# Interface substitutions in a nanobody against a DUF3052 protein

## Target, site and starting design

The target is a DUF3052 domain-containing protein from an Actinomycetota bacterium, and the sequence used may cover only one domain. The site spans helices and loops and mixes acidic with hydrophobic side chains.

Target sequence: MVAERGLYSGTPLVKKLGIDEGDAVGLGHPPDGFVETLGALPSSVRLVDARTPMWDVSVLFCVTHEDLTDALVSAIEKLPAAGAVWIAWPKKSSGVATELTFDDVQQAGLEYGLVDNKICAIDETWSGLRFVVRQQDRSAWPR

Starting nanobody (VHH, 113 residues): DVQLQASGGGSVQAGGSLRLSCVASQNVSDFLLLGWYRQVPGSQRERVALIHIKIIHYAGSVEGRFTISRDNAKNSIYLQMNNLKPEDSAVYYCRAQNAGDYWGQGTQVTVSS

This is the structural model for those sequences.
């Protein structure tokens, strides 16, 4: 079996997160070392603060319910119809204090009118859940 | 093109109230997002309150004091502002968003201490 270049024993995080050539990637409260964890970026990718009005994919790190609410309200204002927002929260096994569970994150995203379609481990500390615009809303959604 | 006409601003003493109105040129039910934002000169525009699909969200600084609402029959969005503080002084803009993103012209709110 021939392994793909860059996938010798696993899929690179940028690929798991759906970060493609030319994307603006919004980061919200990234932990130290997150940019290093992303590794090599696809061509022309820009990492921006998630408060920037224009991004294609965002990764928003949350530990409290207030963090989660702030992240989702910001995302619905900025998320393009074909884009994605990842909500990241600490794994129970990480020892990092958090108010959030998978159920909290999933339920909040659904309440804000989004739908989750992928989960991944970002690293040993953070889980991520990907939200996108519901198919029925895309034609009315900005951008 | 959608037109939004904001009104209801003015000068008021701290602790007072104002009600902002925004009249849209089409049904407000056509929009996924309706909101009020504010801007102080030299700063970025900040979210005050919004209605998105099923949810209503308020900035923490105004929660409990401000209420966003809409009246579909009048194609209007409102912001009731109670217990106003000098920090609330800003130009307030209404917003309506679907595939397009539309903003009102703004209405000035000035709160004196």
């Amino acid at each position: 079996m021939v392994a793909e270049r860059g996938l010798y024993s696993g899929t690179p995080l940028v690929k798991k997160l759906g970060i493609d050539e030319g994307d603006a990637v919004g980061l919200g409260h990234p932990p130290d070392g997150f940019v290093e964890t992303l590794g090599a970026l696809p061509s022309s990718v820009r990492l921006v603060d998630a408060r920037t009005p224009m991004w294609d994919v965002s990764v928003l790190f949350c530990v409290t319910h207030e963090d989660l609410t702030d992240a989702l309200v910001s995302a619905i204002e900025k998320l393009p119809a074909a884009g994605a927002v990842w909500i990241a929260w600490p794994k129970k096994s990480s020892g990092v204090a958090t108010e959030l569970t998978f159920d909290d994150v999933q339920q909040a995203g659904l309440e804000y009118g989004l739908v989750d379609n992928k989960i991944c481990a970002i690293d040993e500390t953070w889980s991520g859940l990907r939200f996108v615009v519901r198919q029925q809303d895309r034609s009315a959604w900005p951008r | 093109d959608v037109q939004l006409q904001a009104s209801g601003g003015g000068s008021v003493q701290a602790g007072g109230s104002l009600r902002l109105s925004c009249v849209a040129s089409q049904n407000v039910s056509d929009f996924l997002l309706l909101g009020w934002y504010r801007q102080v000169p030299g700063s970025q525009r900040e979210r005050v309150a919004l209605i998105h699909i099923k949810i209503i969200h308020y900035a923490g600084s105004v929660e409990g004091r401000f209420t966003i609402s809409r009246d579909n029959a009048k194609n209007s969005i409102y912001l009731q502002m109670n217990n106003l503080k000098p920090e609330d002084s800003a130009v307030y803009y209404c917003r309506a968003q679907n595939a397009g993103d539309y903003w009102g012209q703004g209405t000035q709110v000035t709160v004196s201490s």

Residues are numbered sequentially along each chain, not by an antibody scheme. All structures and changes in binding are computed predictions, unconfirmed by measurement.

In the starting model, target E77 forms salt bridges with binder R47 and R95 and a hydrogen bond with binder Y37. The binder's CDR2 covers target V73, I76, Y112 and W141, while CDR1 and CDR3 meet the target loop spanning A140 to P142. Each mutant is built on and compared with the current lead, initially this design.

## L50R, H57D and N98I

Combining L50R and H57D in CDR2 with N98I in CDR3 gives a large predicted loss. In the lead, binder L50 rests against target E77 and binder H57 against target V73, while binder N98 only grazes the target loop. The mutant cannot be placed reliably, so its contacts are unknown. Arginine might seem suited to a nearby glutamate, but it could crowd the arginines already there.

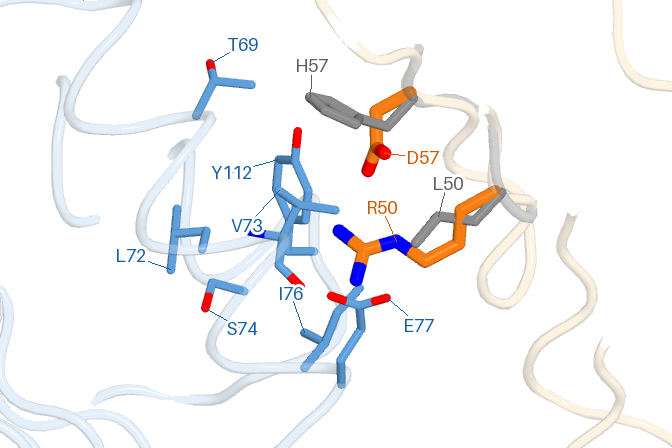
L50R and H57D overlaid on the lead's pose near target V73 and E77, with old side chains gray, new ones orange and target residues blue. Here and below, any dashes link polar atoms that lie close in one sampled model; a bond that most other predictions lack is treated as absent in the text.

## I55Q, N98G and A99T

The I55Q, N98G and A99T mutant scores far below the lead. Binder I55 originally lies against target Y112, and binder A99 shares a backbone hydrogen bond with target A140. No dependable complex emerges. Glutamine may be a poorer partner for the aromatic ring, and glycine may loosen CDR3.

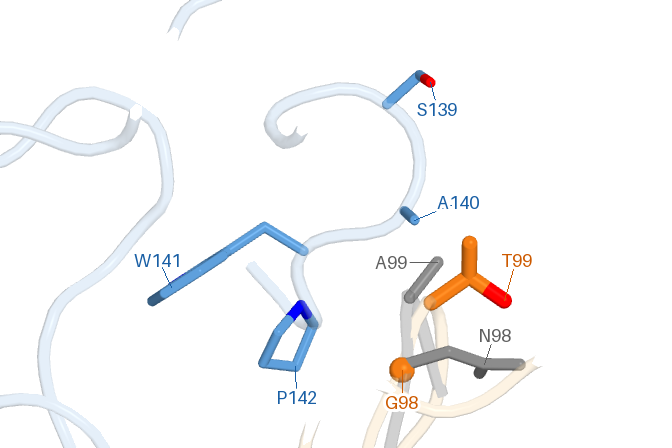
A99T and N98G beside target residues S139 to P142.

## L32P, L33V and L50F

A predicted loss follows L32P, L33V and L50F. In the lead's CDR1, L32 contacts target A140 and W141, and L33 joins binder L50 against target E77. The new arrangement is uncertain, but proline restricts the backbone, and the other substitutions could alter the fit around the glutamate despite remaining hydrophobic.

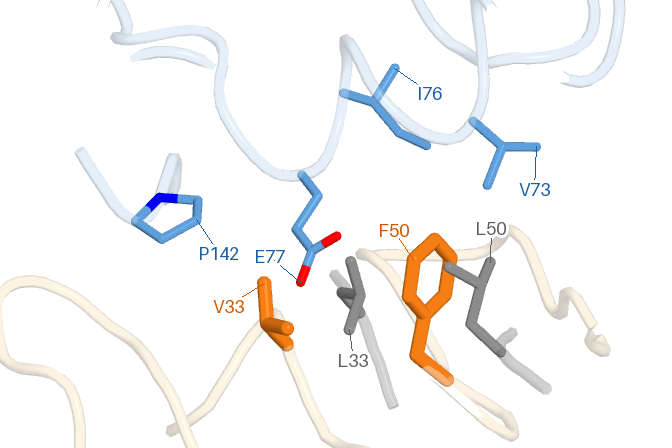
L50F and L33V with target V73, I76, E77 and P142.

## L33W, I55T and A99G

Together, L33W, I55T and A99G produce a large predicted loss. The replaced residues meet target E77, Y112 and A140, respectively, and the model leaves the new contacts unresolved. Tryptophan may be too bulky, threonine offers less nonpolar surface, and glycine adds flexibility at a hydrogen-bonded stretch of backbone.

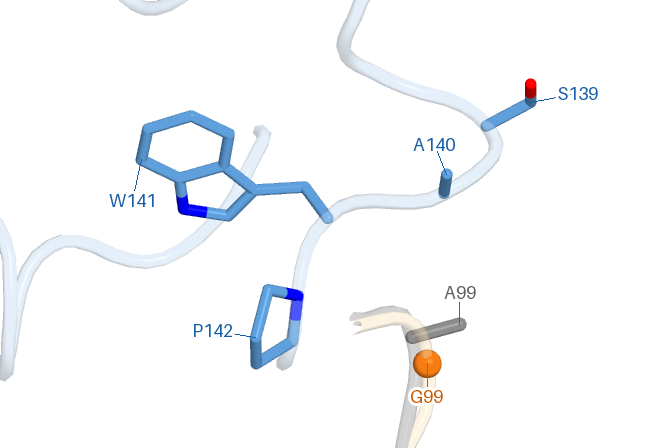
A99G next to target S139, A140, W141 and P142.

## L32F, N98S and A99S

With L32F, N98S and A99S, the design scores below the lead. All three positions originally face the target loop around A140. Phenylalanine could in principle stack on target W141, but no trustworthy pose supports this, and the contacts do not explain the result.

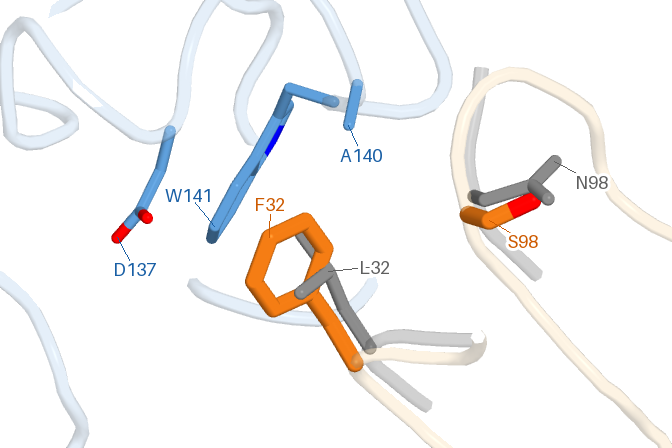
L32F and N98S near target D137, A140 and W141.

## I53N, N98D and A99L

Introducing I53N, N98D and A99L brings a large predicted loss. Binder I53 in CDR2 only brushes target G113 and D137, while the other two positions border target A140. The mutant's placement is unclear. An added negative charge may suit this acidic site poorly, or leucine may not fit where alanine does.

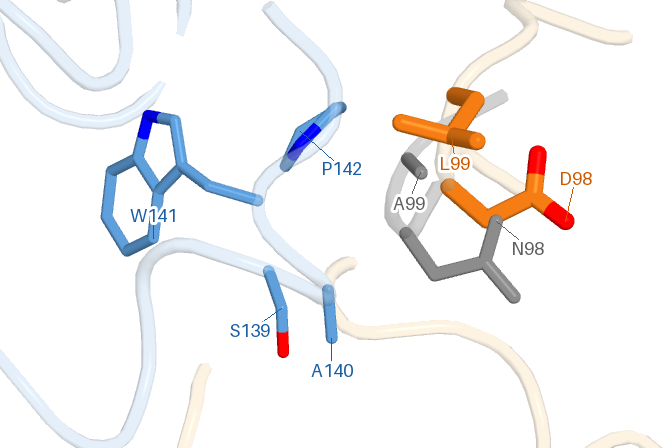
A99L and N98D alongside target residues S139 to P142.

## L32M and R95H

The pair L32M and R95H scores far below the lead. Binder R95 in CDR3 supplies a salt bridge to target E77, which a shorter, mostly neutral histidine is unlikely to reproduce. This is a plausible cause, but the new geometry is unreliable, and methionine may also disturb packing against target A140 and W141.

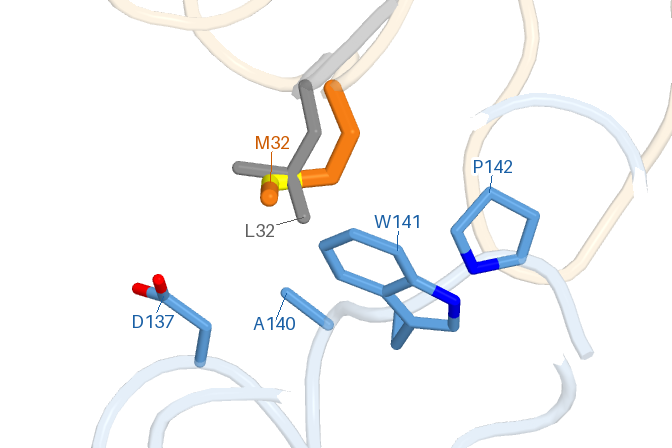
L32M with target D137, A140, W141 and P142.

## L50R and A99I

L50R with A99I also yields a large predicted loss. It replaces the leucine beside target E77 and the alanine bonded to target A140, and no credible binding mode results. Both mutants containing L50R fare badly, although neither tests it alone.

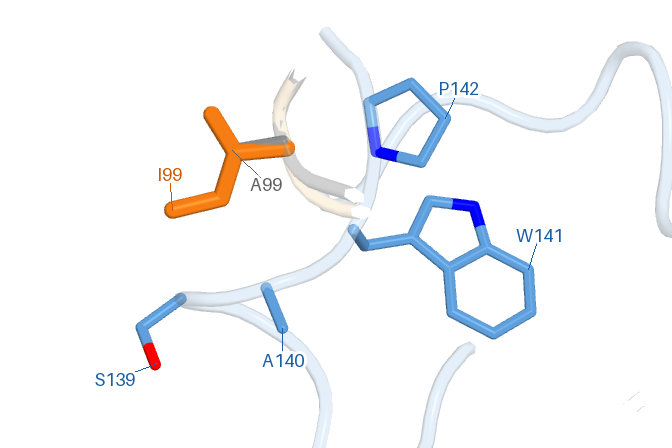
A99I overlaid on the lead's pose beside target residues S139 to P142.

## L50I and H52R

The mutant carrying L50I and H52R scores far below the lead. Binder H52 in CDR2 nestles against target I76 and W141 and hydrogen-bonds to the backbone of target Y112. The new contacts are undetermined. A long, charged arginine may fit this niche less well than a ring, and isoleucine changes the shape presented to target E77.

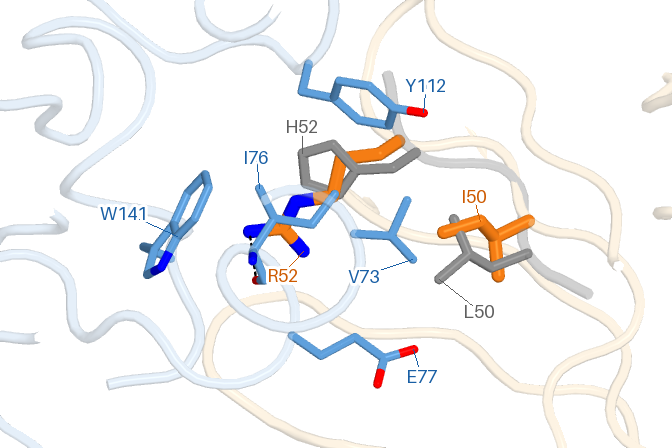
H52R and L50I among target I76, E77, Y112 and W141.

## H52V, I55K and A99W

A large predicted loss accompanies H52V, I55K and A99W. These remove the ring beside target I76 and W141, put a charge by target Y112 and add bulk near target A140. Any of these could contribute, and no well-defined complex is available to distinguish them.

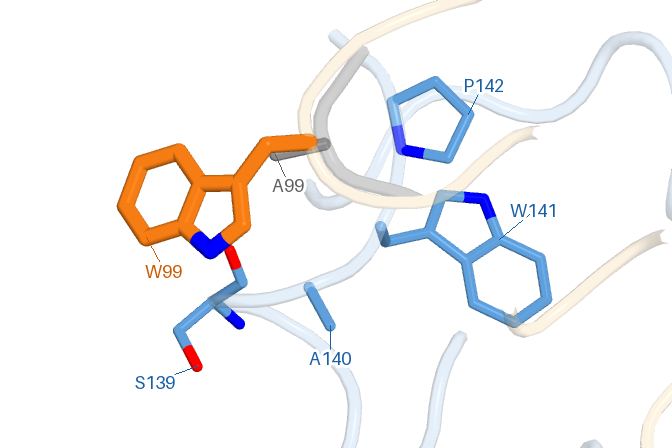
A99W overlaid on the lead's pose near target A140, W141 and P142.

## H52F and I53K

H52F and I53K give a predicted gain, and this mutant becomes the current lead. Binder F52 gives up the histidine's hydrogen bond but packs against target Y112 as well as I76 and W141. Binder K53 turns a marginal contact into a salt bridge with target D137, although it approaches the positively charged target R134. A like-charge approach between binder R47 and target K78 also disappears. Aromatic packing and the new ion pair may both help, but their effects are not separated.

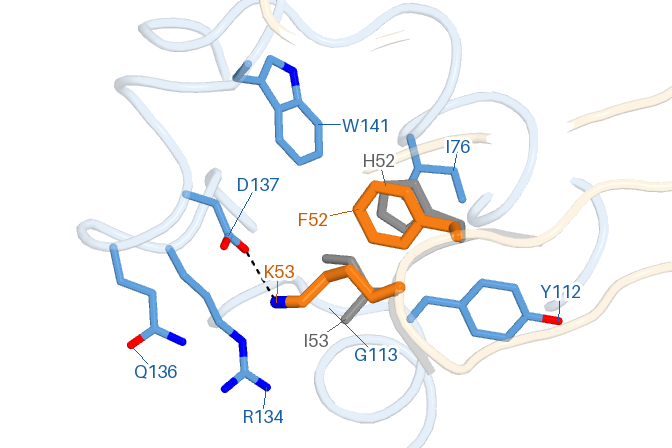
H52F and I53K with target I76, Y112, R134, D137 and W141.

## L32Y, L50E and A99S

Added to the new lead, L32Y, L50E and A99S cause a large predicted loss. Glutamate replaces the leucine touching target E77, so charge repulsion is a reasonable inference. The pose is uncertain, however, and the substitutions facing target A140 and W141 may share responsibility.

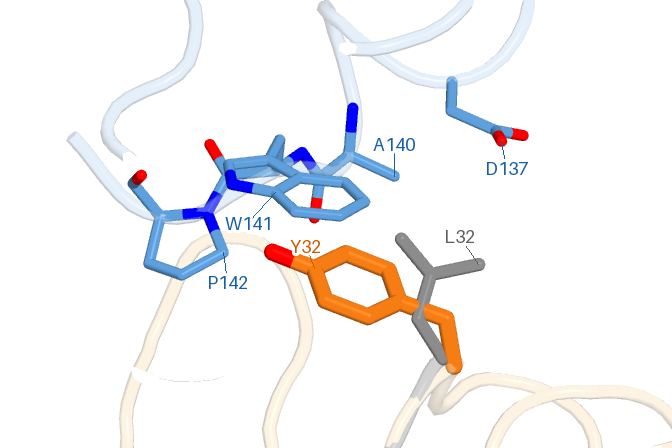
L32Y overlaid on the lead's pose near target D137, A140 and W141.

## F52H, K53L and A99S

The F52H, K53L and A99S mutant scores below the current lead. Restored binder H52 regains its hydrogen bond to the backbone of target Y112 but loses the packing against that residue. Binder L53 forfeits the salt bridge and scarcely reaches target G113 and D137. Binder S99 keeps the backbone bond to target A140, so the visible costs lie in CDR2, though an effect of serine is not excluded.

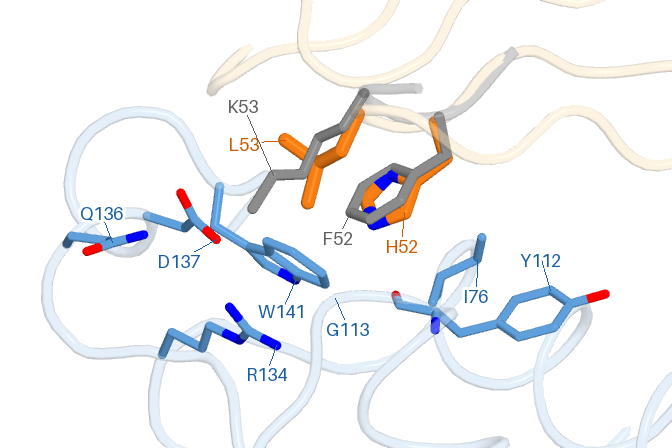
F52H and K53L near target Y112, G113, D137 and W141.

## F52H, K53L and Q97R

Combining F52H and K53L with Q97R produces a predicted gain, and all three are carried into the current lead. Binder H52 again bonds to the backbone of target Y112, and binder L53 trades the salt bridge for packing against target G113. In CDR3, R97 keeps the glutamine's contact with target P142 and adds hydrogen bonds to the backbone of target I76 and E77. Binder L32 now reaches target D137, and binder N98 settles against target A140, while binder A99 loses its backbone bond.

The preceding mutant has the same CDR2 substitutions, which points to the long, hydrogen-bond-donating arginine as the likely source of the gain. The comparison is imperfect because that mutant also carries A99S.

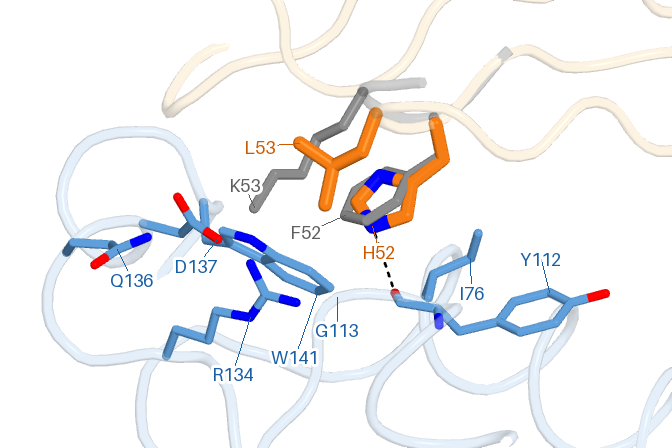
F52H and K53L with target I76, Y112, G113 and D137.

## L33I and L50K

With L33I and L50K, the design scores far below the current lead. In that lead, binder L33 lies at the fringe of target I76 and E77, whereas binder L50 still presses against the glutamate. The mutant has no reliable placement. Lysine may be hard to accommodate among the binder's nearby arginines, even beside an opposite charge.

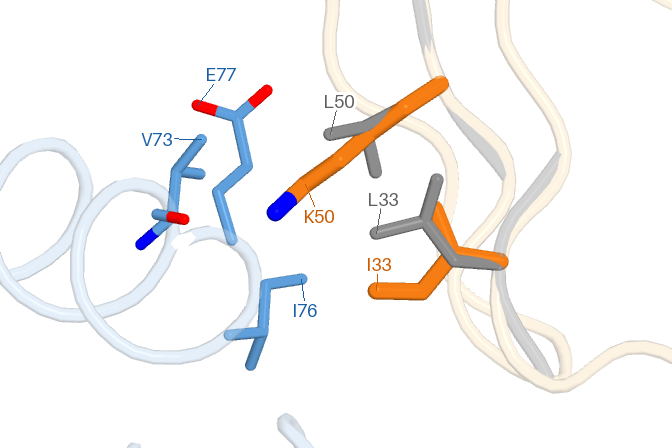
L50K and L33I overlaid on the lead's pose with target V73, I76 and E77.

## Final design and target preferences

The best design overall comes from the F52H, K53L and Q97R mutant. Because position 52 reverts to histidine, it differs from the start only by I53L and Q97R. It scores far above the start, and its predicted interface is moderately confident.

Final sequence: DVQLQASGGGSVQAGGSLRLSCVASQNVSDFLLLGWYRQVPGSQRERVALIHLKIIHYAGSVEGRFTISRDNAKNSIYLQMNNLKPEDSAVYYCRARNAGDYWGQGTQVTVSS

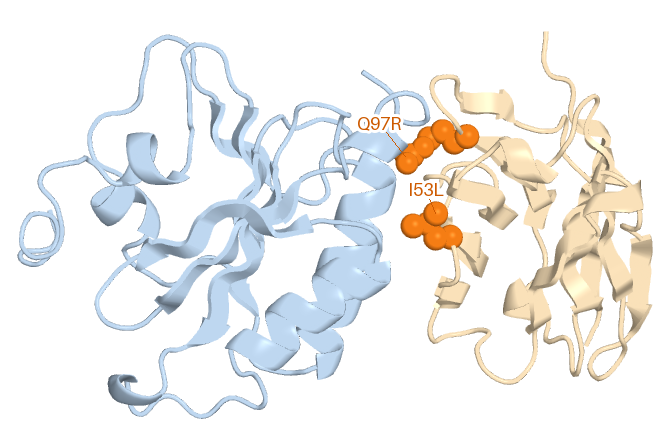
The whole final complex, with the target pale blue, the binder pale orange and side chains that differ from the start shown as orange spheres.

The predictions favor a binder that surrounds target E77 with salt bridges from R47 and R95, a hydrogen bond from Y37 and nonpolar packing from L50. They also appear to favor arginine at binder position 97, where it reaches the backbone of target I76 and E77. Binder position 52 suits a ring, histidine or phenylalanine, against target I76 and W141. Binder position 53 depends on context, with lysine pairing with target D137 or leucine resting on target G113. Binder L32, I55 and H57 complete the packing against target W141, Y112 and V73, respectively.

The predictions disfavor mutants that replace binder L50, whether with a charge of either sign or another hydrophobic residue, and those that remove R95 or the ring at position 52. Every mutant altering binder L32, L33, I55, H57, N98 or A99 also scores below its lead. Because the substitutions always come in groups, these cautions apply to the combinations tried and do not show that each residue is irreplaceable.